# Mutating a minibinder against an Actinomycetota transcriptional repressor

The target, a transcriptional repressor or one domain of it: MSLDLLEDRLREHGYRVTTQRRAVFDAVAGLGHGTHEEILRHAQTVDASLNLSTVYRNLEVLEEIGLVRHAHLGHGSPTYHLADHHRHLHLVCSKCKEVLEVSVDTANPLVDELKTSHGFAVDIDHFAIQGLCSKCQS

The starting 82-residue minibinder: MTKAEKISRVVALASQILAEGVADVGDRMARRYLAVARLQGPDALRSVLAGLDDDILEDMAFILANVLRRHRERERRRRRRR

The site joined a target loop carrying Tyr15 and Arg16 to a helical face bearing Ser53, Thr54, Arg57 and Glu60. From the binder's fourth helix, Phe62 and Ile63 lay against that loop, Ile56 rested on target Arg57, and Asp59 formed salt bridges to target Arg21 and Arg57. Binder Asp27, Arg28 and Met29, around the start of helix 2, made a second patch against target Tyr15, Arg57 and Glu60.

All structures and binding effects described here were computed, not measured.

## 1. Q16E

Q16E left predicted affinity essentially unchanged, and the starting design remained the baseline. This position in binder helix 1 made no consistent target contact as either glutamine or glutamate, so the new charge had no obvious partner.

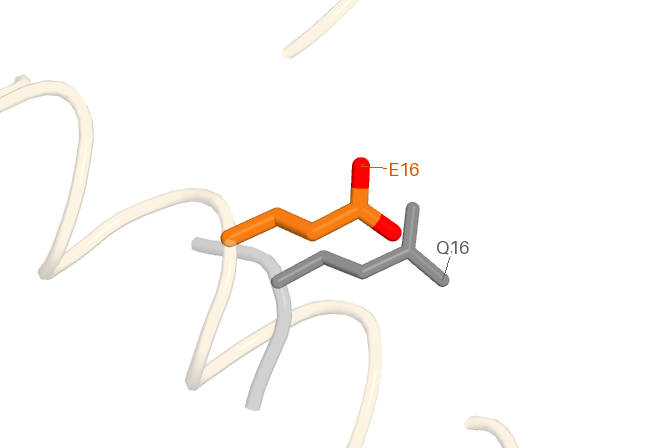
Q16E, with the old side chain gray and the new one orange; target residues, blue in other close-ups, are too distant to appear. The close-ups each come from a single predicted structure, whose polar contacts are dashed; the discussion ignores those that don't recur across predictions.

## 2. S47A + I63T

S47A + I63T ranked higher and became the baseline. Binder Ile63 had leaned on target Tyr15, whereas the smaller, polar threonine hydrogen-bonded to target Arg57. Binder Arg32 gained a salt bridge to target Glu60 and binder Asn66 met target Gly14, although binder Ile56 lost its packing. Position 47, in helix 3, stayed out of contact, making Thr63 the likelier contributor, but neither mutation was tested alone.

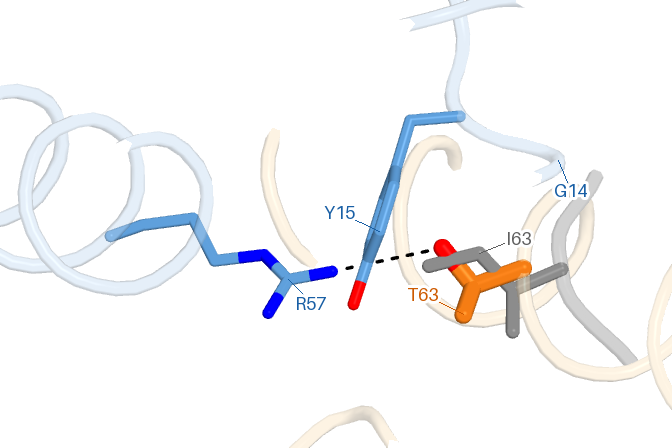
I63T beside target Gly14, Tyr15 and Arg57.

## 3. R28S + F62S + N66L

R28S + F62S + N66L was strongly disfavored by the calculation, which gave no reliable complex. In the baseline, binder Arg28 paired with target Glu60, while binder Phe62 and Asn66 covered the target loop from Gly14 to Arg16. Serines could supply neither the charge nor the aromatic surface, a plausible explanation that left the leucine's role open.

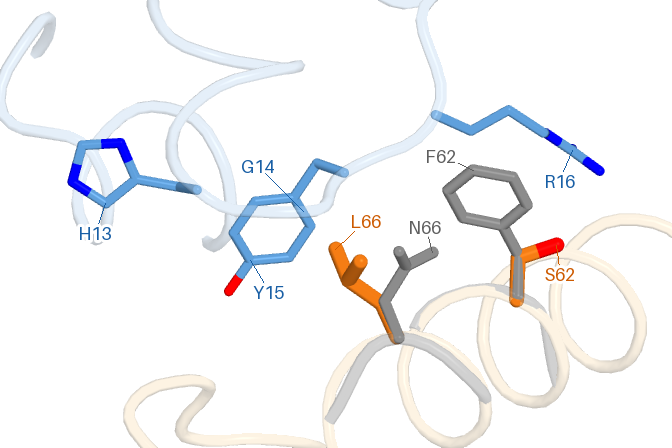
F62S + N66L overlaid on the earlier pose, with target His13 through Arg16.

## 4. L52Q + D54E + F62W

With L52Q + D54E + F62W, predicted affinity rose, and all three mutations entered the baseline. Tryptophan kept the phenylalanine's packing against target Tyr15 and Arg16 and extended it to Gly14. Binder Asn66 stopped packing there, while binder Ile56 returned to target Arg57. Positions 52 and 54 had no lasting target contacts before or after, so the broader indole ring was the most likely source of the gain.

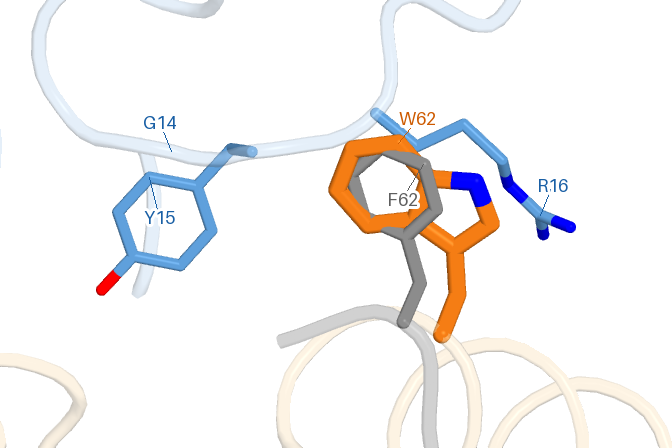
F62W beside target Gly14, Tyr15 and Arg16.

## 5. D53S + D59M + R70P

D53S + D59M + R70P ranked far lower and could not be placed with confidence. Binder Asp53 had hydrogen-bonded to target Asn51, and binder Arg70 to the backbone of target Arg11 and Glu12. Methionine at 59 removed the charge pairing with target Arg21 and Arg57, and proline could also have distorted helix 4. Any of these might have contributed.

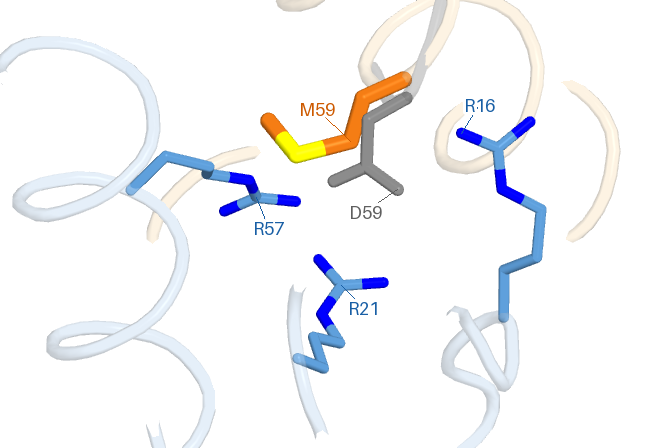
D59M overlaid on the earlier pose, with target Arg16, Arg21 and Arg57.

## 6. R28W + M29D + R70Y

Predicted affinity fell sharply for R28W + M29D + R70Y, and no dependable binding mode emerged. The mutations removed the arginine paired with target Glu60, the methionine lying on target Arg57, and the arginine reaching the target backbone. Making the binder more negative near target Glu60 may have added to the damage.

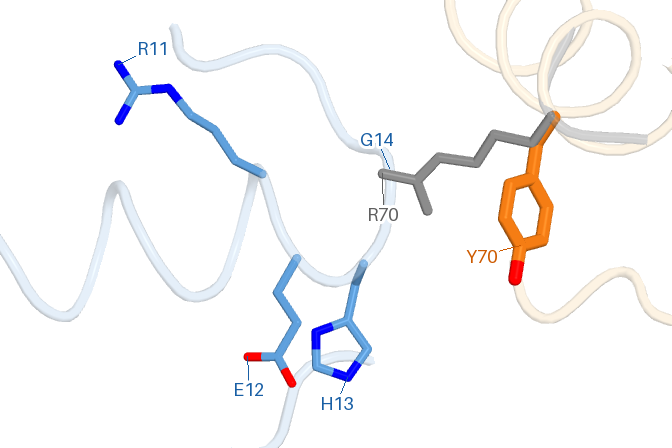
R70Y overlaid on the earlier pose, with target Arg11 through Gly14.

## 7. D27I + R70Y

The calculation heavily disfavored D27I + R70Y, leaving its placement uncertain. From a binder loop, Asp27 had hydrogen-bonded to target Tyr15 and formed a salt bridge with target Arg57, and isoleucine could do neither. However, R70Y also appeared in design 6, so the loss could not be assigned to position 27 alone.

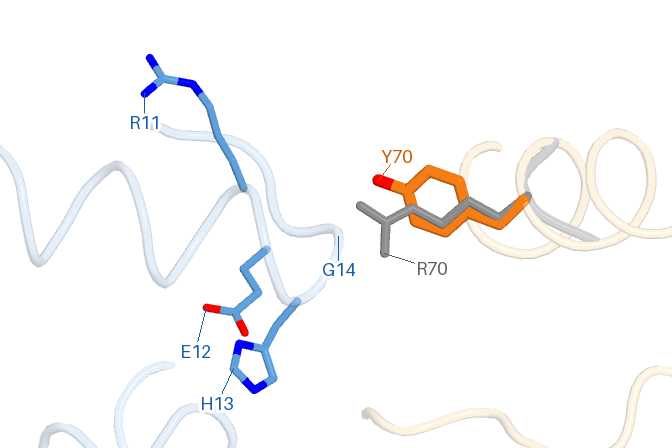
R70Y on the earlier pose, near target Arg11, Glu12, His13 and Gly14.

## 8. R28M + M29Q + N66H

R28M + M29Q + N66H ranked lower than the baseline. Binder Met28 only grazed target Glu60 and Glu64, giving up the arginine's salt bridge. Gln29 traded packing on target Arg57 for a hydrogen bond, and His66 made the opposite trade at target Gly14. Binder Arg70 also lost its bond to the backbone of target Arg11. The new contacts apparently did not repay those losses.

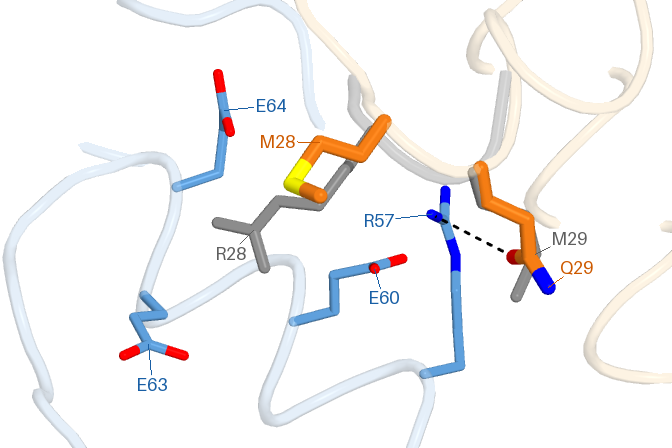
R28M + M29Q with target Arg57, Glu60, Glu63 and Glu64.

## 9. G26K + I56A + M60Q

G26K + I56A + M60Q brought a large fall in predicted affinity, with no trustworthy pose. Binder Ile56 had nestled against target Ser53, Thr54 and Arg57, a surface alanine was probably too small to cover. Binder Gly26 and Met60 made only glancing contacts, but replacing them might have disturbed the binder's own conformation.

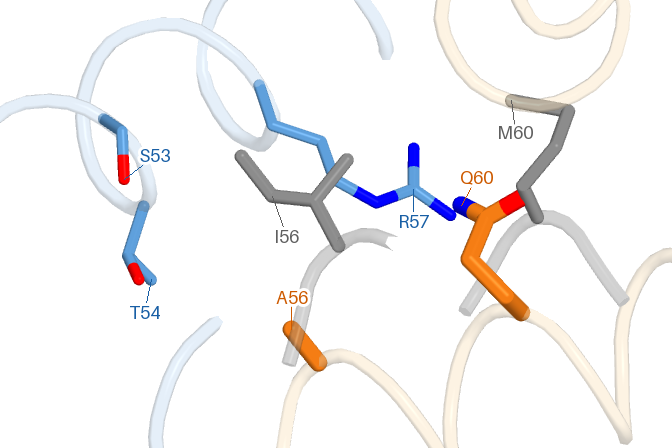
I56A + M60Q with target Ser53, Thr54 and Arg57.

## 10. D59E + W62D + T63I

D59E + W62D + T63I ranked much lower. Binder Glu59 kept the salt bridges to target Arg21 and Arg57, and position 63 remained in marginal contact. Binder Asp62 paired with target Arg16 but surrendered the indole's broad packing, probably a poor exchange. Elsewhere, binder Asn66 and Arg70 lost hydrogen bonds to the target backbone, and binder Asp27 approached the like charge of target Glu60.

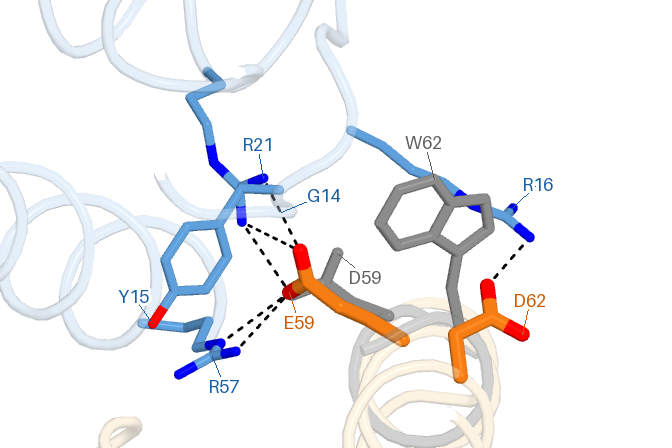
D59E + W62D with target Gly14, Tyr15, Arg16, Arg21 and Arg57.

## 11. D55N + I56L

Predicted affinity fell steeply with D55N + I56L. Binder Leu56 still lay against target Arg57 but no longer covered Ser53 and Thr54 on the same target helix, suggesting that branching close to the backbone suited this spot. Position 55 touched the target only lightly either way, though neutralizing it near target Arg16 may have mattered. These modest changes did not fully explain so large a drop.

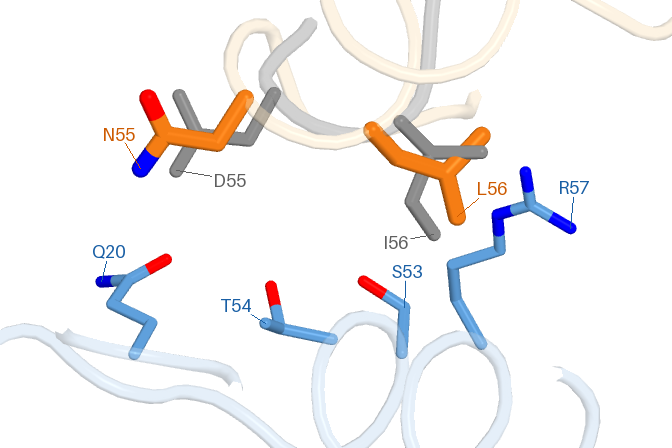
D55N + I56L with target Gln20, Ser53, Thr54 and Arg57.

## 12. W62V

W62V alone was strongly disfavored and yielded no convincing complex. This isolated the importance of binder position 62. Valine presumably could not span target Gly14, Tyr15 and Arg16 as the flat indole had, and its lower helix propensity may also have counted.

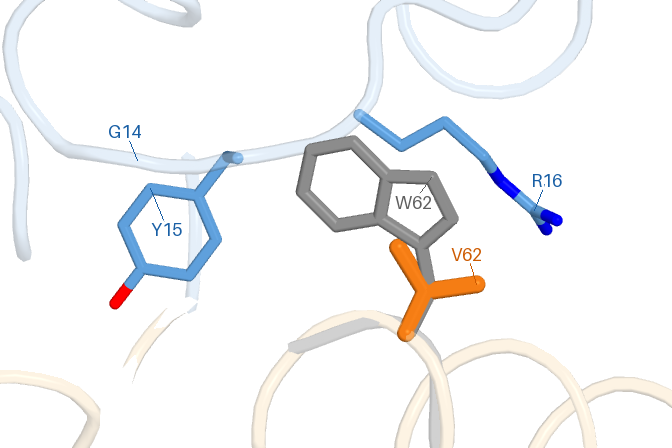
W62V overlaid on the earlier pose, with target Gly14, Tyr15 and Arg16.

## 13. I56V

I56V was favored by the calculation and replaced design 4 as the baseline. Valine, one carbon smaller but still beta-branched, stayed against target Ser53 and Arg57 while letting go of target Thr54. Binder Asp53 now also packed against target Ser53. The trimmed side chain may have allowed the neighboring binder loop to settle more snugly.

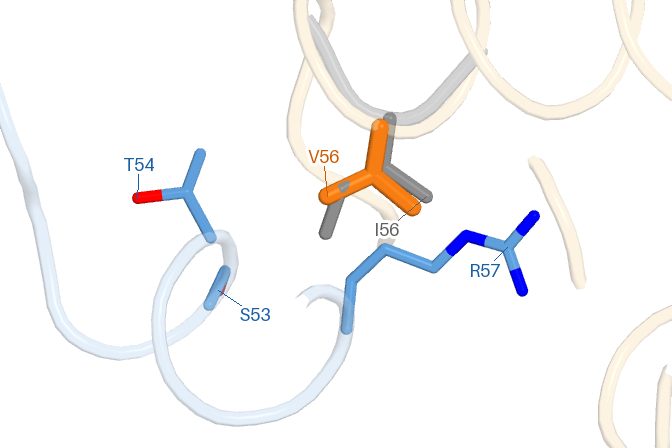
I56V beside target Ser53, Thr54 and Arg57.

## 14. D27M + D59E + R70Q

D27M + D59E + R70Q ranked far below the baseline, without a well-defined pose. Methionine removed the carboxylate linking target Tyr15 and Arg57, while glutamate lengthened a side chain that now engaged target Arg16, Arg21 and Arg57. Binder Arg70 only skimmed the target in this baseline, so suspicion fell mainly on the two aspartate replacements.

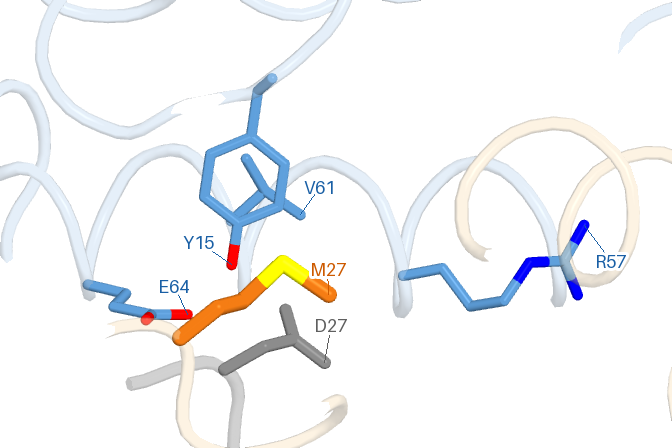
D27M with target Tyr15, Arg57, Val61 and Glu64.

## 15. W62D + N66V

For W62D + N66V, predicted affinity fell a long way. Binder Asp62 formed a salt bridge with target Arg16, but binder Asp59 lost its own, and the ring's cover of target Gly14 and Tyr15 vanished. Binder Val66 touched target Gly14 without the asparagine's hydrogen bond, and binder Asp27 again neared target Glu60. As in design 10, an ion pair seemed a poor substitute for aromatic packing.

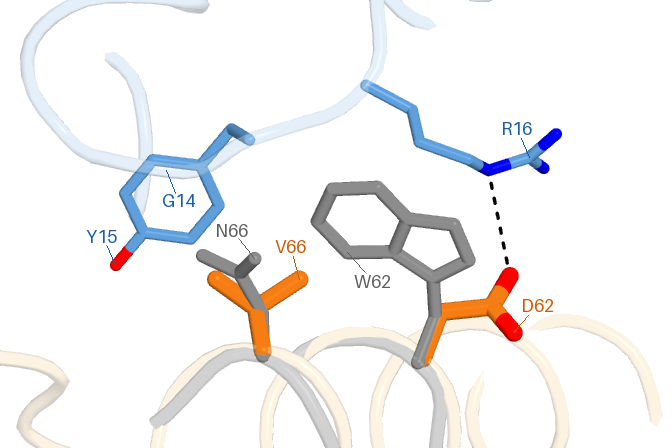
W62D + N66V with target Gly14, Tyr15 and Arg16.

## 16. M29D + V56I

M29D + V56I ranked far lower and was not kept. Binder Asp29 gained a salt bridge to target Arg57 but sat close to target Glu60, which lost its pairing with binder Arg32. Binder Asp53 stopped packing on target Ser53, and binder Asp59 lost its bridge to target Arg16. Restoring isoleucine undid design 13, but the size of the fall suggested a further cost from the acid at 29.

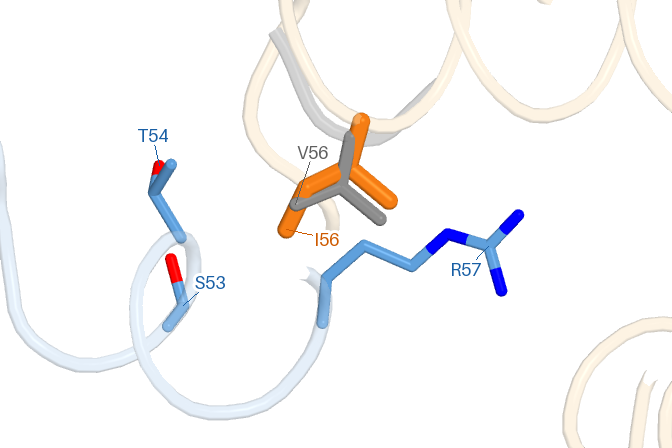
V56I beside target Ser53, Thr54 and Arg57.

## The final design and the target's preferences

Design 13 was the best overall and ranked far above the start, carrying S47A + L52Q + D54E + I56V + F62W + I63T.

Its sequence: MTKAEKISRVVALASQILAEGVADVGDRMARRYLAVARLQGPDALRAVLAGQDEDVLEDMAWTLANVLRRHRERERRRRRRR

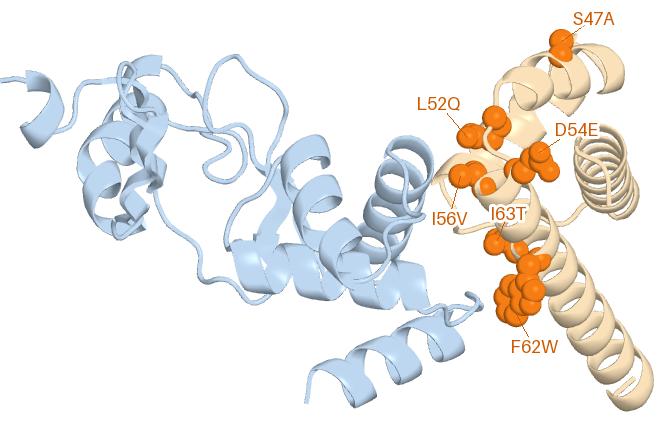
The final complex, with the target pale blue, the binder pale orange and side chains that differ from the start as orange spheres.

The predictions favored a broad aromatic at binder position 62, with tryptophan lying across target Gly14, Tyr15 and Arg16, and a compact beta-branched residue at 56, with valine preferred to isoleucine against target Ser53 and Arg57. Single mutations supported both preferences.

The remaining preferences were inferred from contacts and combined mutations. Binder Asp27 and Asp59 met the target's arginines, while binder Arg28 and Arg32 faced the acidic patch of target Glu60, Glu63 and Glu64. Uncharged binder Met29 rested on target Arg57, and binder Asp53, Thr63 and Asn66 hydrogen-bonded to target Asn51, Arg57 and the Gly14 backbone, respectively.

The calculation disfavored designs that replaced the ring at 62 with a small side chain, put alanine or leucine at 56, or removed the charges at 27, 28 or 59. It also argued against acids at 29 or 62, where a new salt bridge came with a nearby like charge or lost packing.